# Recognizing a mixed helix and strand surface on RecA

A surface that mixes hydrocarbon, exposed backbone and positive charge poses a delicate problem. A binder must shield the nonpolar groups from water while replacing the hydrogen bonds of any polar group it covers. Here that surface belonged to the RecA protein of an unclassified Acidobacteriota bacterium, and the binder was an 80-residue helical miniprotein.

Target sequence: MTTEHLFGITDLISVHSMQSAILHQGFALPRSRSAPQGFALPRSRSARARLESALGERISAPFTDIERRTLETVPTGIAPLDALMGGLPRGGITELFGPPSSGCTSAMISILAEATARDEVCALIDGNDAFDPKSAAAAGVELNRLLWIRCRKLEHVLKTTDLLLQGGGFGRVVMDLTDLPASNVRSIPLVSWFRFQRTIEKTPTVLVVMSSENIVKSAAALVLRMEKQDAQWSTLLNGFNFNIEIVRSRKSRPLKSYVRVHLHSECVQ

Starting binder: MNKKVLKLAIELLKLSDIPPVSAYQLKNYMIRQGKVSSEDKIIFKNAVKEKLGDDFEKFDEIFKDFDELEDIPDEAYDED

Computed backbone of the complex, before any changes:
């Protein structure tokens, strides 16, 4: 059996899973624009006023250009981590790195769930075959706000990332490099990371890079090392504990360099 | 629809190594960005057909809601 035949079946299943997951999230087909109260979040008078204020200030105000680095972080959705470090710096690169089963995918899902719940559009450039739309939806990712682009070649991952960052309008762009050959990923020049950083530094976008090793280094505003703790179960139903070490942070210097986090088992491994 | 969004969608489609899933996601992305004209739907569908070649027929379900949205009269949207 050729890889091409297996791919055709996998591609059909993936499209079907995404369609099914979107429908189960209660997303009405777009024809319901005549009922914007049921679809568009900003329709409520109070939510619309807050959104209009935030957009005016973040898009056109000088505050966006000058104050964004000091005041604008966004939560990861991992409460102990957010409490420790304040969140992900907008306009910067955040690297999540660790070995397989270290919780990187679960952390990514939490970041995407948090962002899409805040009405932000996100993208995932997926070089990894492990993303499951049904599991992501169950963990709170609003799939209709997620652009999922599957790439197998590192060259295409890099070009796709470049296009998305230049195009703008994303709250989070995730590069999942964890399943690409480590030697290829290590060969990415540091200048490429600095170019991505310069593209986003005056925008609200967070570029999240997932890797098996620390490769972004000094170009990243935040570097998190993921490590699976032993399976010390408080109960049989709770899932797994992970250690998240803050290896680098330009924005803050917390009193301790790590947190222990419990990730529920439905947040996929 | 914003021509920048259509151009971006086509460029991303060209770079995708698993184009049926990416075509589905890019279609949804375009719909989310606003009303997609009949001309822009044709341009995007042709780009997908060019990418998929003979396999396009296997994935025509991707575009089901493009066609359904064209069948709904504008007055049903209660916006204009």

The structures and binding effects described here, however plausible, were computed and not measured.

Initially, binder Leu8, Leu12 and Leu15, on helix 1, lay along the RecA helix bearing His156, Thr160 and Leu163. Binder Asp17 paired its backbone with that of RecA Arg150, and helix 2 crossed the strand around RecA Trp148. Each mutant was made from the best design so far, called the parent, and compared with it. All swaps were in the binder.

## 1. Ser22Thr

Ser22Thr rendered the binder more potent in predicted binding. Serine, in helix 2, had only grazed RecA Trp148, Ile149 and Arg150, and threonine still grazed the first two. The pose shifted, bringing binder Tyr24 against RecA Ile9, Leu12 and Ile13. Threonine adds a methyl group while keeping the hydroxyl, but its own contacts did not explain the gain. This mutant became the parent.

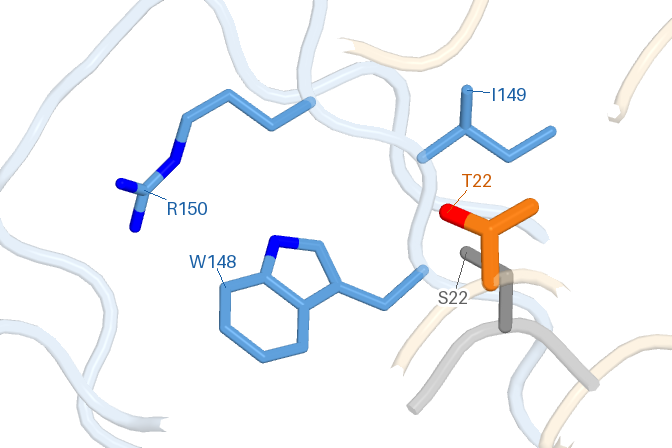
Ser22Thr beside RecA Trp148, Ile149 and Arg150, with the old side chain gray, the new one orange and target residues blue. Only one of the repeated predictions is pictured each time, with dashes for its possible hydrogen bonds; only those that persist from model to model count as bonds in the text.

## 2. Asn2Asp, Pro20Leu, Glu61Asp and Asp74Glu

The model suggested that these four swaps left affinity higher than before. In helix 2, Pro20 had merely brushed RecA Ile9. In the shifted pose, Leu20 rested against RecA Val15, Met18 and Gln19, with a backbone hydrogen bond to the last. Binder positions 2 and 74 made no lasting contact, and 61 remained marginal. The larger nonpolar side chain may have helped, but it was never tested alone. All four swaps were carried forward.

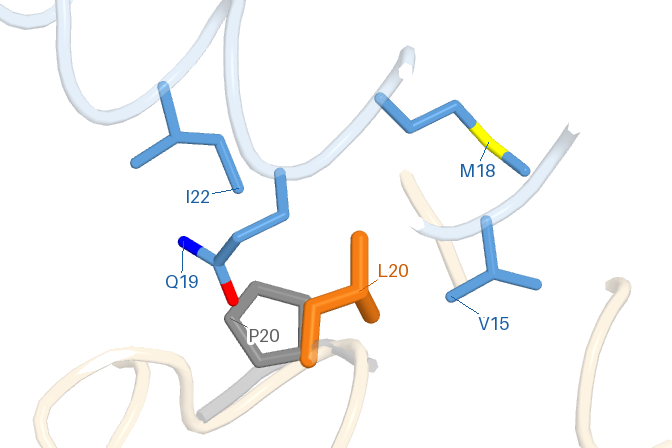
Pro20Leu near RecA Val15, Met18, Gln19 and Ile22, with the old binder superimposed on the new pose.

## 3. Leu15Lys

Once Leu15Lys was introduced, the binder was predicted to bind far more loosely. Leucine had nestled against RecA His156, Lys159 and Thr160, whereas the mutant could not be placed reliably. Lysine probably brought a charge that was costly to bury, particularly beside RecA Lys159. The parent was retained.

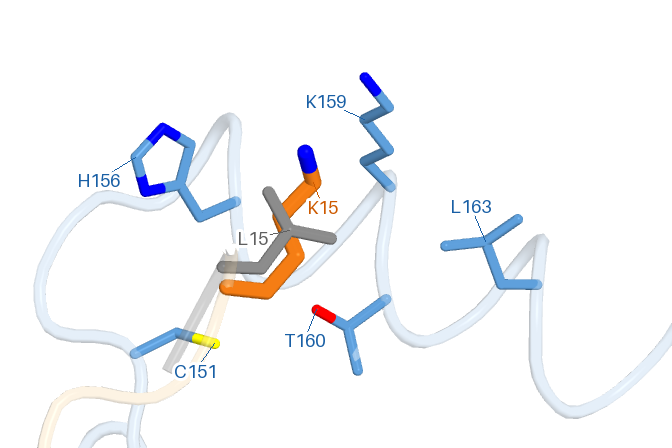
Leu15Lys superimposed on the parent's pose, near RecA His156, Lys159 and Thr160.

## 4. Ile72Val

For Ile72Val, computed affinity showed no real departure from the parent. The pose shifted, but neither side chain at this loop position held a steady contact with RecA, so trimming one carbon apparently cost little. The swap was not kept.

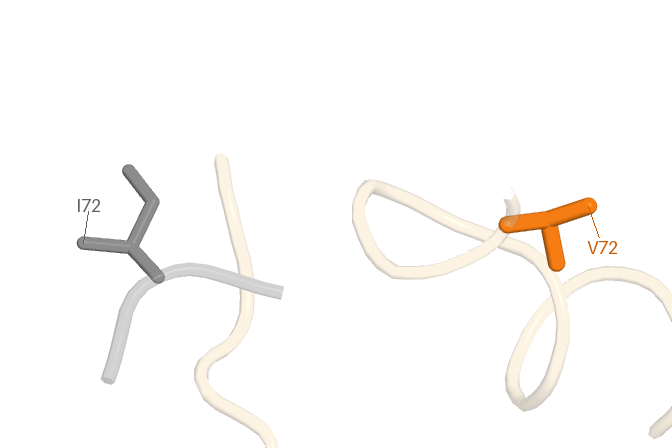
Ile72Val, with the old binder superimposed on the new pose and no target residue near enough to draw.

## 5. Leu15Thr, Asp17Trp, Pro19Arg and Asp71Glu

On evaluation, this mutant was predicted to bind more weakly than the parent. It took a different pose, in which Thr15 lost leucine's hold on the target helix. Trp17 lay against RecA Arg150, Cys151 and His156 but lacked aspartate's hydrogen bonds to the target backbone. Arg19 brought a positive charge close to RecA Arg150, and Glu71 just reached RecA Asn144. Lost packing, lost hydrogen bonds and repulsion could each have contributed. The parent stood.

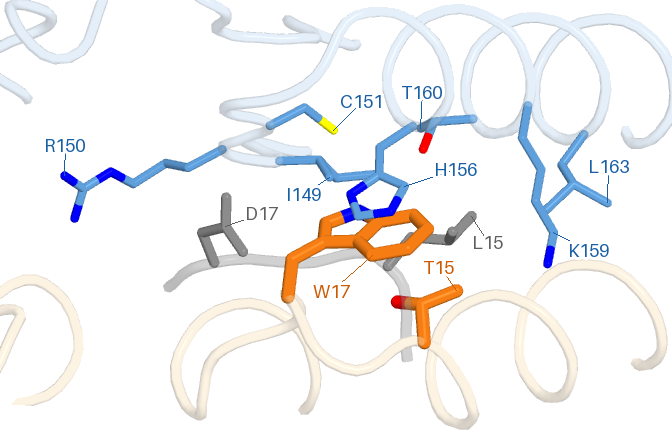
Asp17Trp and Leu15Thr near RecA Arg150, Cys151, His156, Lys159 and Thr160.

## 6. Leu15Val, Tyr24His, Phe59Tyr and Asp61Glu

Together these swaps rendered the binder far less potent in the model. Val15 still met RecA His156 and Lys159 but no longer Thr160. His24 lost tyrosine's packing and its hydrogen bonds to the backbone of RecA Thr10 and Asp11. In helix 4, Tyr59 gave up phenylalanine's contacts with RecA Met18, Ile22 and Leu29, and Glu61 made no lasting contact. With several patches disturbed in a shifted pose, no single swap could be blamed, and none was kept.

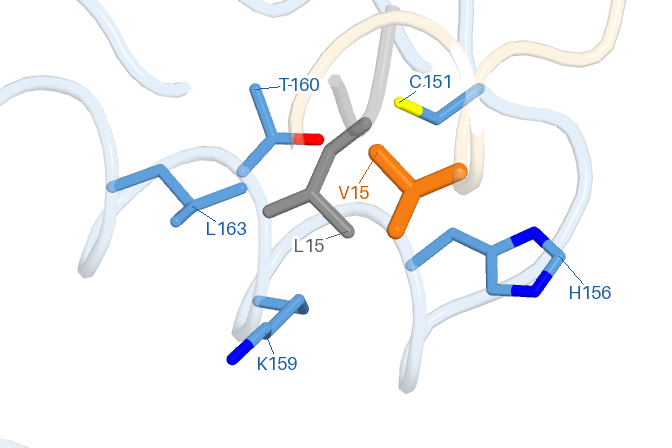
Leu15Val beside RecA His156, Lys159, Thr160 and Leu163.

## 7. Tyr29Ala

The model suggested that Tyr29Ala left affinity about where it was. In this parent the helix 2 tyrosine had no stable contact with RecA, and alanine made none after the pose shifted. Removing an unengaged ring presumably sacrificed little. The parent kept its tyrosine.

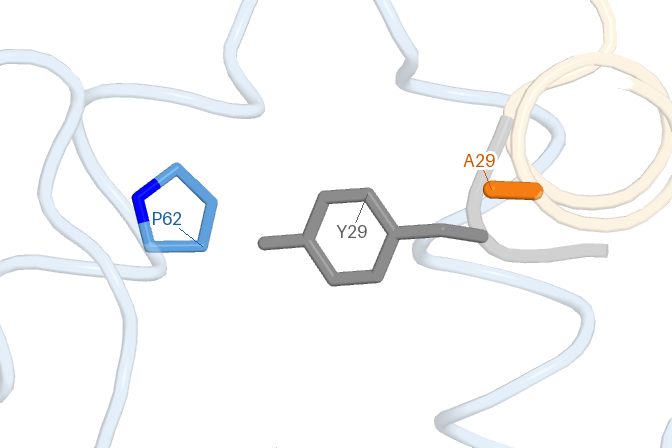
Tyr29Ala with RecA Pro62.

## 8. Ser38Glu

With Ser38Glu in place, the binder was predicted to bind more tightly. Neither residue at this helix 3 position engaged RecA, so the effect appeared indirect. As the pose shifted, binder Leu12 gained packing against RecA Thr160, while binder Thr22 and Tyr29 formed hydrogen bonds to the backbone of RecA Trp148 and Gly167, respectively. Some contacts lapsed, including that of binder Leu20 with RecA Val15. How glutamate favored this arrangement was unclear. The mutant became the parent.

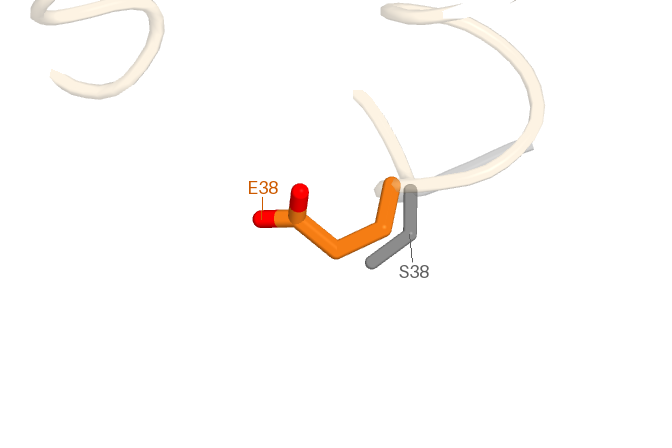
Ser38Glu, with the old binder superimposed on the new pose and no target residue within drawing distance.

## 9. Ile72His

For Ile72His, computed affinity declined from that of the parent. Ile72 now made a backbone hydrogen bond to RecA Asn144. With histidine the pose shifted and this bond disappeared, as did the packing of binder Asp71 against the same asparagine. The more polar ring may have altered how the loop sat, since a side chain can influence even a backbone contact. Isoleucine stayed.

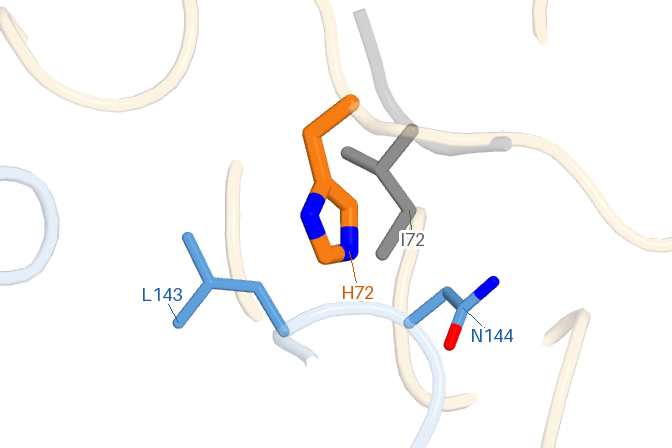
Ile72His near RecA Leu143 and Asn144.

## 10. Leu8Tyr, Leu15Lys, Ser16Ala and Ile72Leu

When evaluated, this combination was predicted to bind far more weakly than the parent. Tyr8 kept leucine's contacts and added a hydrogen bond to RecA Gln166, Ala16 remained peripheral, and Leu72 preserved the backbone bond to RecA Asn144. Lys15 made a backbone hydrogen bond to RecA His156 but lost all of leucine's packing. It was the likeliest cause, having been so damaging alone in an earlier parent. All four swaps were discarded.

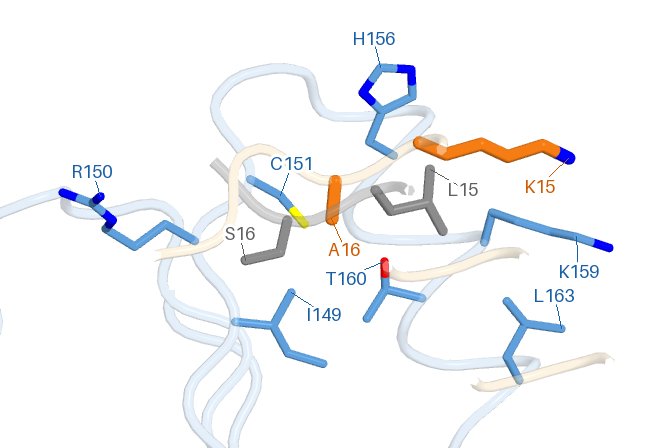
Leu15Lys and Ser16Ala near RecA Ile149, Arg150, His156, Lys159 and Thr160.

## 11. Tyr29Phe

Tyr29Phe rendered the binder less potent in predicted binding. In this parent, tyrosine leaned on RecA Phe170 and hydrogen-bonded to the backbone of RecA Gly167 and Gly168. Phenylalanine met RecA Phe170 and Val121 but could not make those bonds. The hydroxyl therefore seemed to matter in this pose, whereas the harmless alanine swap had been made while tyrosine was disengaged. The parent was retained.

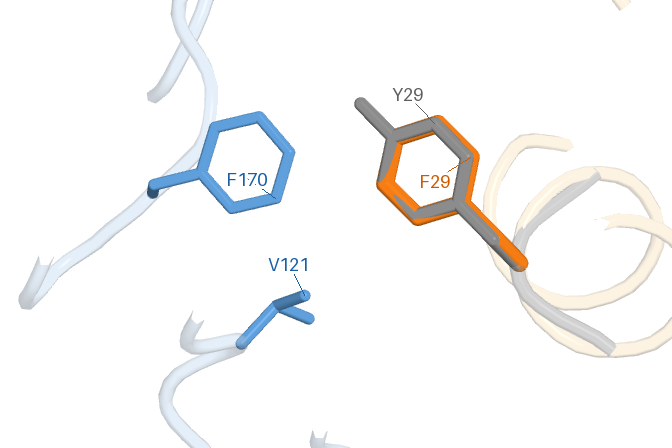
Tyr29Phe beside RecA Val121 and Phe170, with the old binder superimposed on the new pose.

## 12. Tyr29Trp

The model suggested that Tyr29Trp left affinity lower than before. Tryptophan maintained contact with RecA Phe170 but bonded to neither target glycine. Its ring NH can donate a hydrogen bond, though apparently not from the place that the hydroxyl had occupied. Tyrosine again stayed.

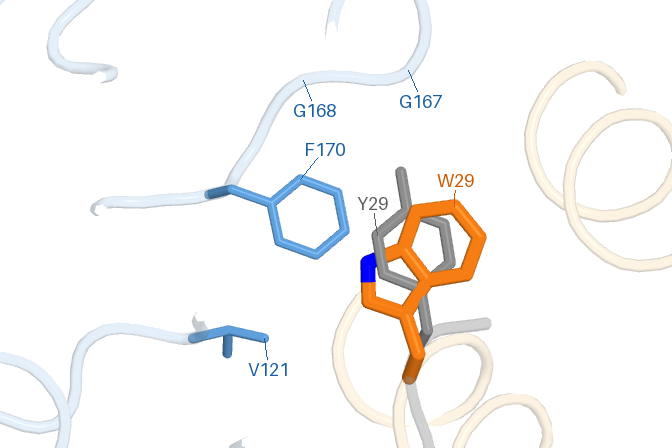
Tyr29Trp near RecA Val121, Gly167, Gly168 and Phe170.

## 13. Ile18Gln, Tyr29Phe, Arg32Glu and Asp78Pro

Once these four swaps were made, the binder was expected to bind more loosely. Gln18 added a hydrogen bond to the backbone of RecA Trp148, and Pro78 settled against that residue. Glu32 replaced a like-charge encounter with a salt bridge to RecA Arg145. However, Phe29 lacked the bonds to the target glycines despite broader packing, and in the shifted pose binder Thr22 and Asp71 lost hydrogen bonds. The losses apparently outweighed the gains, although individual effects could not be separated. The parent stood.

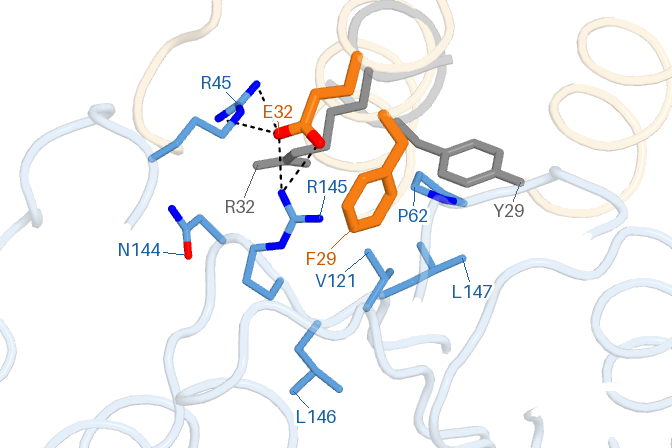
Tyr29Phe and Arg32Glu near RecA Val121, Arg145 and Leu147, with the old binder superimposed on the new pose.

## 14. Leu15His

For Leu15His, computed affinity fell far below that of the parent. The pose shifted, and of leucine's three partners histidine retained only RecA Lys159. Binder Leu12 also lost contact with RecA Thr160. A flat, polar ring seemed a poor substitute for branched hydrocarbon here, and the swap was rejected.

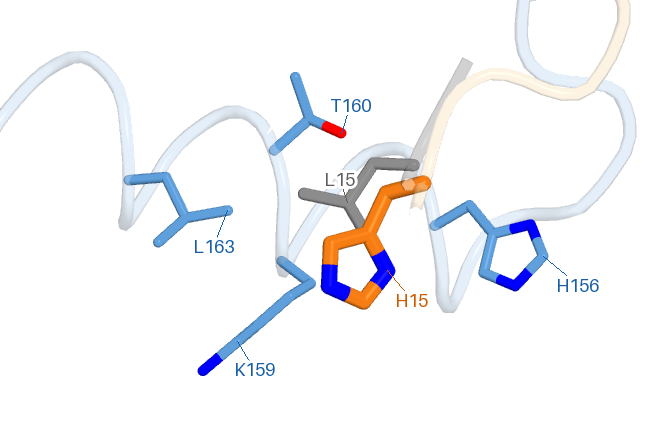
Leu15His near RecA His156, Lys159, Thr160 and Leu163, with the old binder superimposed on the new pose.

## The resulting design

Mutant 8 was the best overall, carrying Asn2Asp, Pro20Leu, Ser22Thr, Ser38Glu, Glu61Asp and Asp74Glu. Its predicted binding was far better than that of the starting binder, and its interface was modelled with confidence.

Final binder: MDKKVLKLAIELLKLSDIPLVTAYQLKNYMIRQGKVSEEDKIIFKNAVKEKLGDDFEKFDDIFKDFDELEDIPEEAYDED

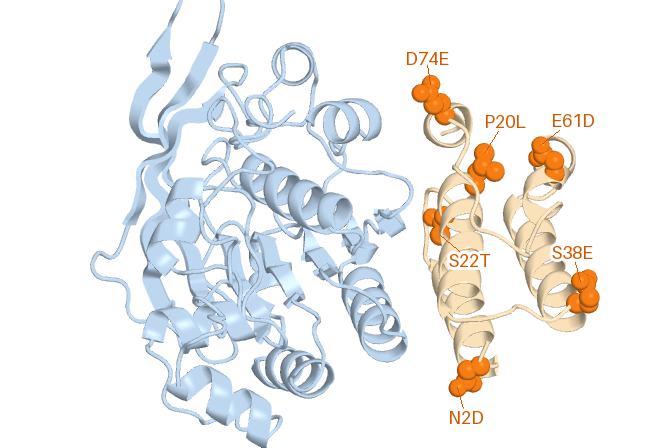
The final complex, with RecA pale blue, the binder pale orange and side chains that differ from the start as orange spheres.

## What this surface asked of a binder

The predictions favored a nonpolar face, formed by binder Leu8, Leu12 and Leu15, against the target helix. Leucine at 15 was the clearest preference: lysine or histidine alone was very costly, and threonine and valine appeared only in combinations that fared worse.

Along the target strand, the favored design combined packing with hydrogen bonds to exposed backbone. Binder Asp17, Thr22 and Gln25 supplied the bonds, while binder Ile18, Val21 and Tyr77 covered RecA Trp148. Threonine was preferred to serine at 22, and glutamate to serine at 38, outside the interface.

In the final pose, the predictions favored tyrosine at binder position 29, with its ring on RecA Phe170 and its hydroxyl at the neighboring glycines, and isoleucine over histidine at 72. They argued against polar or charged residues at 15, aromatic rings lacking the hydroxyl at 29, and new contacts bought at the expense of these established ones.